# Minibinder swaps against an AIG2-like domain protein

The target is a gamma-glutamylcyclotransferase AIG2-like domain-containing protein from Erythrobacteraceae.

Target sequence: MSSEQPATLFFYGVLQDGLGPGGQDWPFLKGLGLGAKASVHGSLFAIPDENGWYPALIPTQARLSSVVQGTIHDASGVDIAAIDAFEGPNYTRQPMPVDGWDGYGETHADTYVWTAELPEGAEVIVSGDFKLWLETTGRKPFSG

Starting minibinder sequence: MTKEEELIAFQAQIYEDLGLLYLKYRKGKDASKTQREFDKVLESYKVFLKEYFPDKYYDIFEN

Here is the predicted structure of the unmutated complex.
Amino acid sequence: MSSEQPATLFFYGVLQDGLGPGGQDWPFLKGLGLGAKASVHGSLFAIPDENGWYPALIPTQARLSSVVQGTIHDASGVDIAAIDAFEGPNYTRQPMPVDGWDGYGETHADTYVWTAELPEGAEVIVSGDFKLWLETTGRKPFSG
Amino acid sequence: MTKEEELIAFQAQIYEDLGLLYLKYRKGKDASKTQREFDKVLESYKVFLKEYFPDKYYDIFEN
Repeated sequence: MSSEQPATLFFYGVLQDGLGPGGQDWPFLKGLGLGAKASVHGSLFAIPDENGWYPALIPTQARLSSVVQGTIHDASGVDIAAIDAFEGPNYTRQPMPVDGWDGYGETHADTYVWTAELPEGAEVIVSGDFKLWLETTGRKPFSG
Repeated sequence: MTKEEELIAFQAQIYEDLGLLYLKYRKGKDASKTQREFDKVLESYKVFLKEYFPDKYYDIFEN
């Protein structure tokens, strides 16, 4: 493959709008298109870290999992190597079926799914909504 | 505790169990585990939903 540049990315975690340091976007997301609301299916976990909480998506069977809320973006202009480096070795970037906000039908976007063991202290986010989970628990998102 | 809170607590356990099993078996590395572990988790979920949330049971398992 001459380029691993994805056409679209789906974010469900700390890379969503306004969750970067100081409530700003992460600077390495320069070139990312504006996000549109979307969802995927899976089991969503909150992972504790000394620098805050971040989510882990495990793509379990749709009928037996959460509807995981997030945003889909045009990623043709983003520095994908920087995002891959930020996410690190515990995630694998892979296409997932994504449903749009109004149910336009199935599309696919590259999504960072958790492929490592789950650490102790991981908590299930039954709602599938990481931003809401932060608000309701008062916990801080990972800040780097 | 409300019925809805009880459902959410049970779903948290189910989703945790299914997630962990998915990670164990997703690449066919089951040395001693089989579909049986998934069936046990699913049976537990079915029993709970059929008893306490029958409409949700039918939506998920009978549709």

All structures and binding outcomes described here come from computation, not from experiment.

## Step 1: Leu18Glu

Leu18Glu, in the binder's first helix, is predicted to strengthen binding and gives the new working design. Leucine rests against target Leu64, and glutamate keeps that contact while also reaching target Thr60. Its carbon stem probably covers Leu64 while its carboxylate suits the more polar surroundings.

Elsewhere, binder Ile14 meets target Leu64, binder Lys27 meets target Ala116, and binder Lys29 forms a salt bridge with target Glu117. Binder Ala12, Leu20 and Tyr45 lose their packing against target Val124, Leu118 and Leu64, respectively.

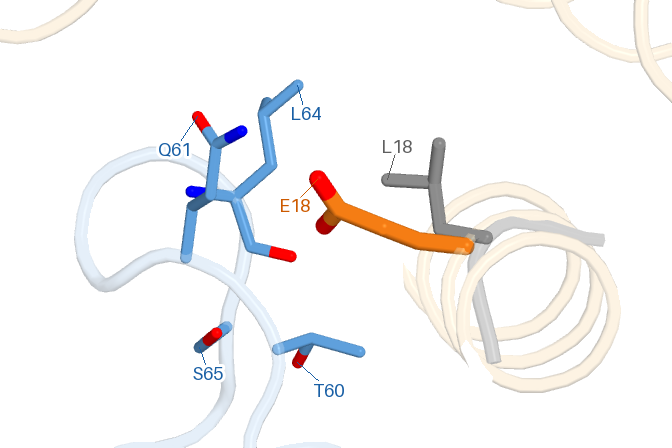
Leu18Glu, with the old side chain in gray, the new one in orange, and target Thr60, Gln61, Leu64 and Ser65 in blue. These views use one predicted model apiece and draw its polar contacts as dashes; some don't hold up in repeat predictions, and the text doesn't count them.

## Step 2: Phe38Lys

With Phe38Lys in the second helix, the modelled interface deteriorates sharply, and the swap is dropped. Phenylalanine only grazes target Leu64, yet the lysine variant cannot be placed reliably on the target. The ring may support the binder's own fold, a job for which a charged side chain is poorly suited.

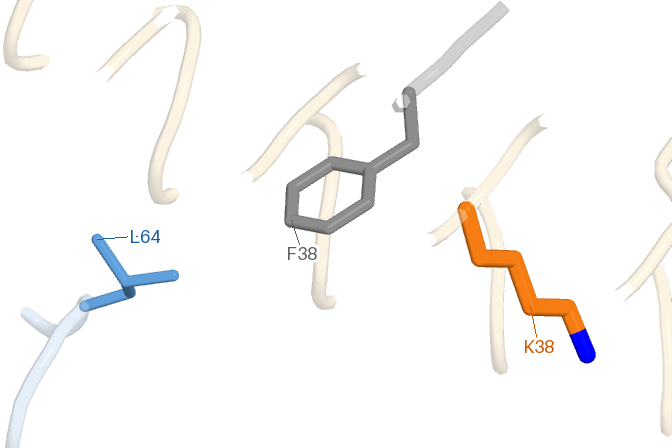
Phe38Lys near target Leu64, with the variant laid onto the earlier design's pose.

## Step 3: Ile8Glu

Ile8Glu, early in the first helix, leaves the score about level, so isoleucine stays. Both side chains lie against target Val126, suggesting that this contact tolerates a charged tip. Binder Ala12 regains target Val124 and binder Arg26 hydrogen-bonds to target Gln94, without a net benefit.

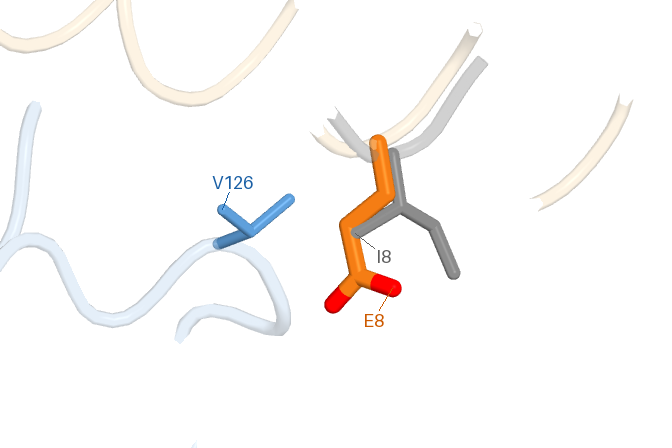
Ile8Glu beside target Val126.

## Step 4: Glu16Gln + Leu23Gln

The first-helix pair Glu16Gln + Leu23Gln is far inferior by the score and is not kept. Binder position 16 retains target Phe45 but loses Val124. Binder Leu23 nestles among target Ile58, Thr115 and Leu118, whereas glutamine keeps only Ile58 and adds a hydrogen bond to the target's Ala116 backbone. Binder Lys27 also leaves Ala116. Lost nonpolar packing plausibly outweighs the new bond, though neither swap can be blamed alone.

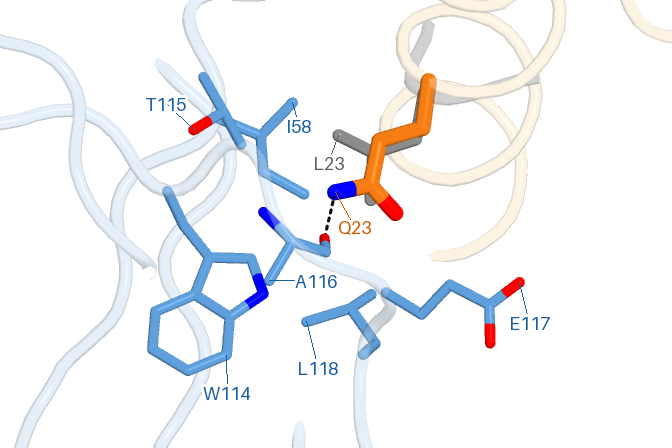
Leu23Gln among target Ile58, Trp114, Thr115, Ala116, Glu117 and Leu118.

## Step 5: Val41Phe

The predicted effect of Val41Phe, in the second helix, is neutral, and the working design keeps valine. Neither residue makes a lasting contact with the target, so the added bulk apparently has nothing there to engage. A hydrogen bond appears between binder Arg26 and target Gln94, again without an overall gain.

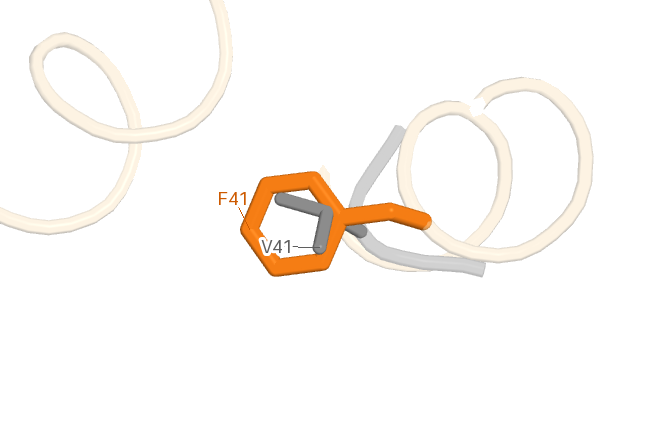
Val41Phe, with no target residue close enough to draw.

## Step 6: Gln11Leu

Gln11Leu, in the first helix, is predicted to weaken binding greatly and is discarded. Glutamine just brushes target Val126. Leucine might seem a natural partner for valine, but the variant has no dependable bound arrangement. So light an original contact does not explain a loss this large.

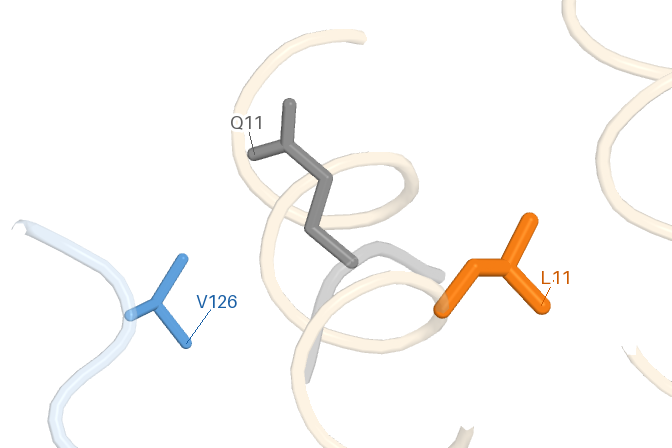
Gln11Leu near target Val126, with the variant superimposed on the earlier design's pose.

## Step 7: Ile14Gln + Phe61Tyr

Ile14Gln + Phe61Tyr has a strongly negative predicted effect, and neither swap carries forward. Binder Ile14, in the first helix, leans on target Leu64, while Phe61, in the binder's terminal loop, skims the same residue. With both replaced, the binder's placement becomes uncertain. Extra polarity around Leu64 may be responsible, but the two contributions cannot be separated.

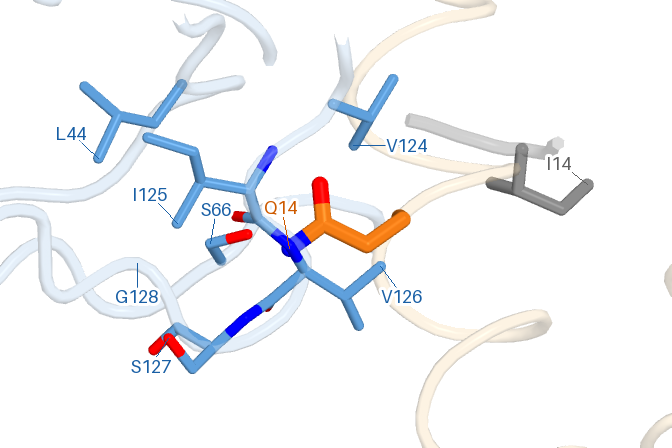
Ile14Gln laid onto the earlier design's pose, with target residues including Ser66, Val124 and Val126.

## Step 8: Ile8Leu

Ile8Leu scores about the same as the working design and is not adopted. Leucine makes lighter contact with target Val126 than isoleucine does, while binder Leu20 settles back against target Leu118. Together with the glutamate result, this suggests that binder position 8 is fairly permissive.

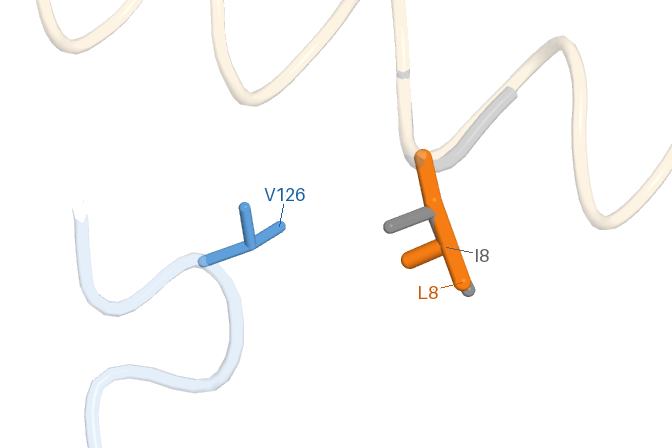
Ile8Leu beside target Val126.

## Step 9: Glu18Arg

Glu18Arg makes the modelled interface deteriorate severely, so glutamate remains. Arginine preserves the packing against target Thr60 and Leu64 and even adds a hydrogen bond to the Leu64 backbone, so the contacts do not account for the result. One possibility is that a positive charge is unwelcome beside the target loop carrying Arg63.

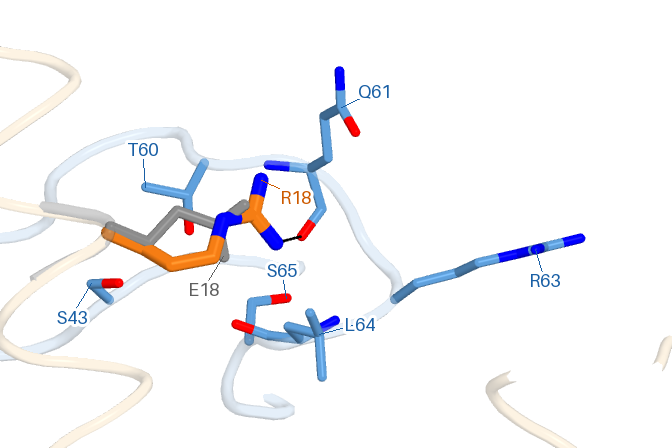
Glu18Arg with target Ser43, Thr60, Gln61, Arg63, Leu64 and Ser65.

## Step 10: Leu23Phe

By the score, Leu23Phe is far inferior, and leucine is retained. The ring keeps target Thr115 and reaches Ala116, but gives up Ile58 and Leu118. Binder Ile14, Glu16 and Arg26 also lose target Leu64, Val124 and Thr115, respectively. Such widespread losses suggest that the rigid ring fits this patch poorly and disturbs the seating of the whole helix, even though it is hydrophobic.

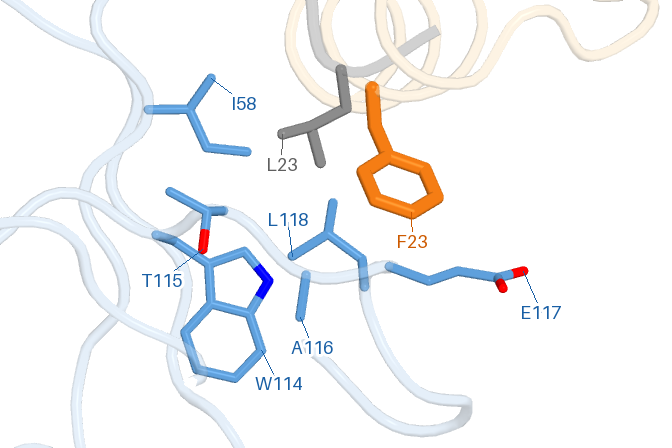
Leu23Phe among target Ile58, Trp114, Thr115, Ala116, Glu117 and Leu118.

## Step 11: Tyr15Arg

Tyr15Arg, midway along the first helix, is predicted to weaken binding drastically and is set aside. Tyrosine spans target Leu64, Ser65, Ser66, Val124 and Val126, and its backbone hydrogen-bonds to target Ser43. The arginine variant yields no trustworthy complex. A flexible, charged chain probably cannot replace the broad aromatic surface lying among these leucine and valine side chains.

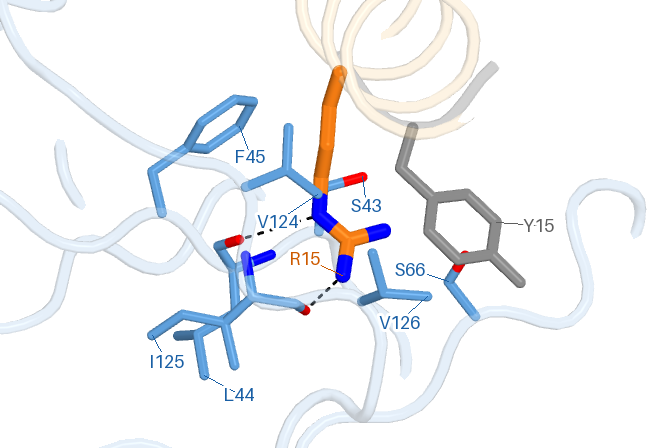
Tyr15Arg with target residues including Ser43, Phe45, Ser66, Val124 and Val126.

## Step 12: Phe61Gln

With Phe61Gln in the binder's terminal loop, the modelled interface improves, and the swap joins the working design. A glancing contact with target Leu64 gives way to an equally light one with target Arg63, and binder Ile60 now rests on Leu64. The benefit may be indirect, with a polar residue at position 61 letting its neighbour take up the nonpolar contact.

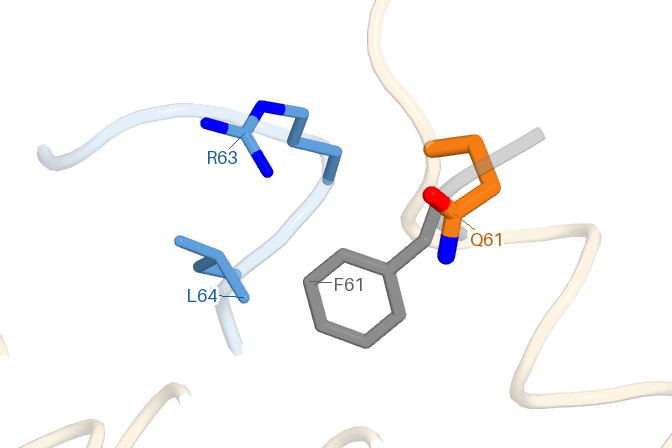
Phe61Gln near target Arg63 and Leu64.

## Step 13: Gln61Met + Glu62Asp

For Gln61Met + Glu62Asp, in the same loop, the predicted effect is negative, and the working design is unchanged. Methionine loses glutamine's light contact with target Arg63. Binder Glu62 lies along Arg63 and forms a salt bridge with it, whereas aspartate, a carbon shorter, hardly reaches it. The lost bridge is a likely cause, although the methionine may contribute.

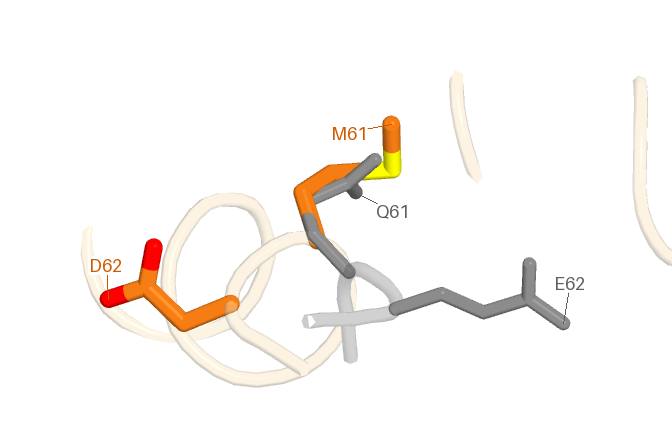
Gln61Met + Glu62Asp, with the old binder laid onto the new pose and no target residue close enough to draw.

## Step 14: Glu16Arg + Leu20Val

Glu16Arg + Leu20Val, both in the first helix, is superior by the score and becomes the working design. Arginine maintains the contacts with target Phe45 and Val124 and adds a hydrogen bond to the target's Ala122 backbone. Valine, like leucine before it, only brushes target Leu118. Binder Ala12 gains target Val124, while binder Leu23 loses Leu118.

Unlike glutamate, arginine has a side chain that can donate a hydrogen bond to a backbone carbonyl. That may help here, but the gain belongs to the pair.

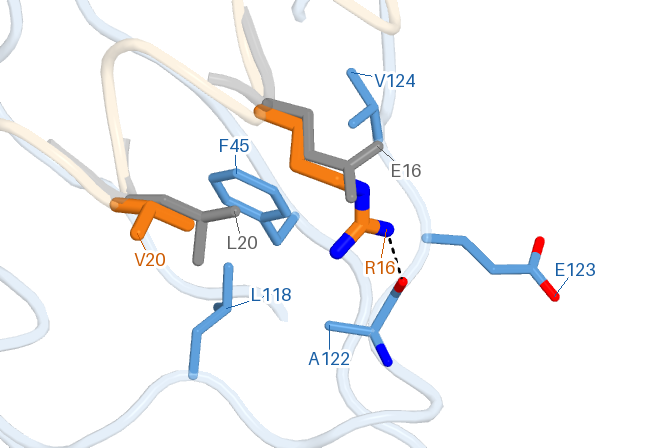
Glu16Arg + Leu20Val with target Phe45, Leu118, Ala122, Glu123 and Val124.

## Step 15: Lys27Gln

Lys27Gln, near the end of the first helix, leaves predicted binding essentially unchanged, and lysine stays. Both residues hydrogen-bond to the backbone of target Thr115. Glutamine loses target Ala116, while binder Leu23 recovers target Leu118. The positive charge therefore seems dispensable at this position.

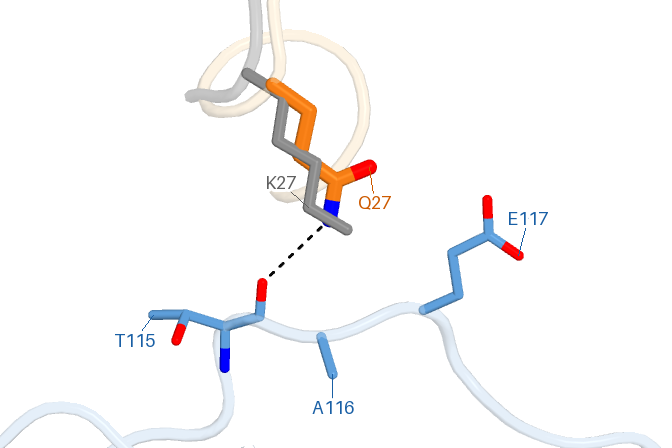
Lys27Gln beside target Thr115, Ala116 and Glu117.

## Step 16: Glu18Asp

Glu18Asp has a large negative predicted effect and is rejected. In the working design, glutamate lies against target Thr60, Gln61 and Leu64 and hydrogen-bonds to that Gln61. Aspartate only skims these residues, along with target Ser43 and Ala62.

Binder Tyr25 gains target Gln61, but binder Tyr15 loses its packing with target Leu64 and Ser65 and its hydrogen bond to the Ser65 backbone. Since the charge is unchanged, reach appears to matter. Taken with leucine and arginine, this suggests that the site prefers an acid of glutamate's length.

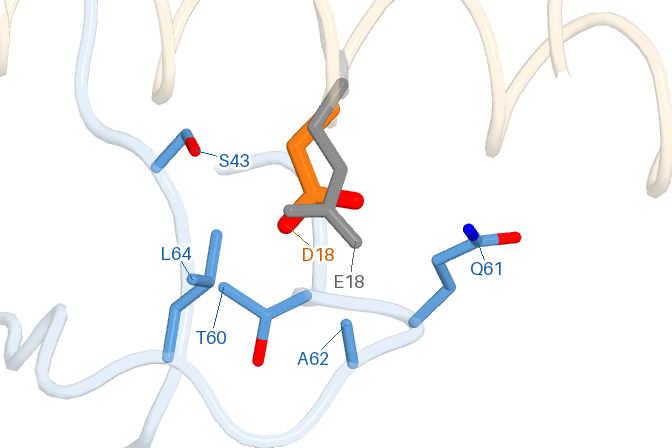
Glu18Asp with target Ser43, Thr60, Gln61, Ala62 and Leu64.

## The final design

The best design carries Glu16Arg + Leu18Glu + Leu20Val + Phe61Gln. It is far superior to the starting design by the score, and its interface is predicted with confidence.

Final sequence: MTKEEELIAFQAQIYRDEGVLYLKYRKGKDASKTQREFDKVLESYKVFLKEYFPDKYYDIQEN

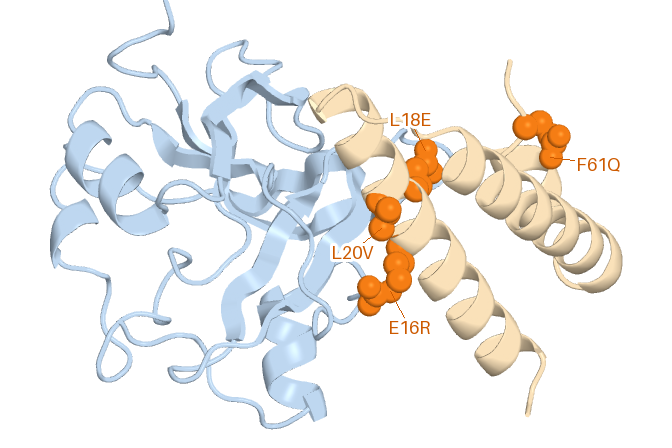
The final complex, with the target in pale blue, the binder in pale orange and the side chains that differ from the start as orange spheres.

## What this target wants from a binder

The predictions favor an interface carried mainly by the binder's first helix. They favor aromatic Tyr15 across target Leu64, Val124 and Val126, long, acidic Glu18 against target Thr60 and Gln61, and aliphatic Leu23 against target Ile58, Trp114 and Thr115. Binder Ile14, Leu42 and Ile60 give target Leu64 nonpolar cover, and binder Tyr22 covers target Ile58 and Pro59.

Polar contacts border this packing. Binder Arg16, favored together with Val20, reaches the target's Ala122 backbone, and either lysine or glutamine at binder position 27 bonds to the target's Thr115 backbone. Binder Lys29 pairs with target Glu117. In the binder's tail, the favored arrangement is Gln61 followed by Glu62, which bridges to target Arg63.

The predictions disfavor arginine at binder position 15, arginine or aspartate at 18, and phenylalanine at 23. Glutamine at 14 or 23 and aspartate at 62 are suspect, though seen only in paired swaps. The swaps tried at 8 and 41 change little, but sparse contact does not make a position free to vary: Gln11Leu and Phe38Lys both carry a heavy predicted cost.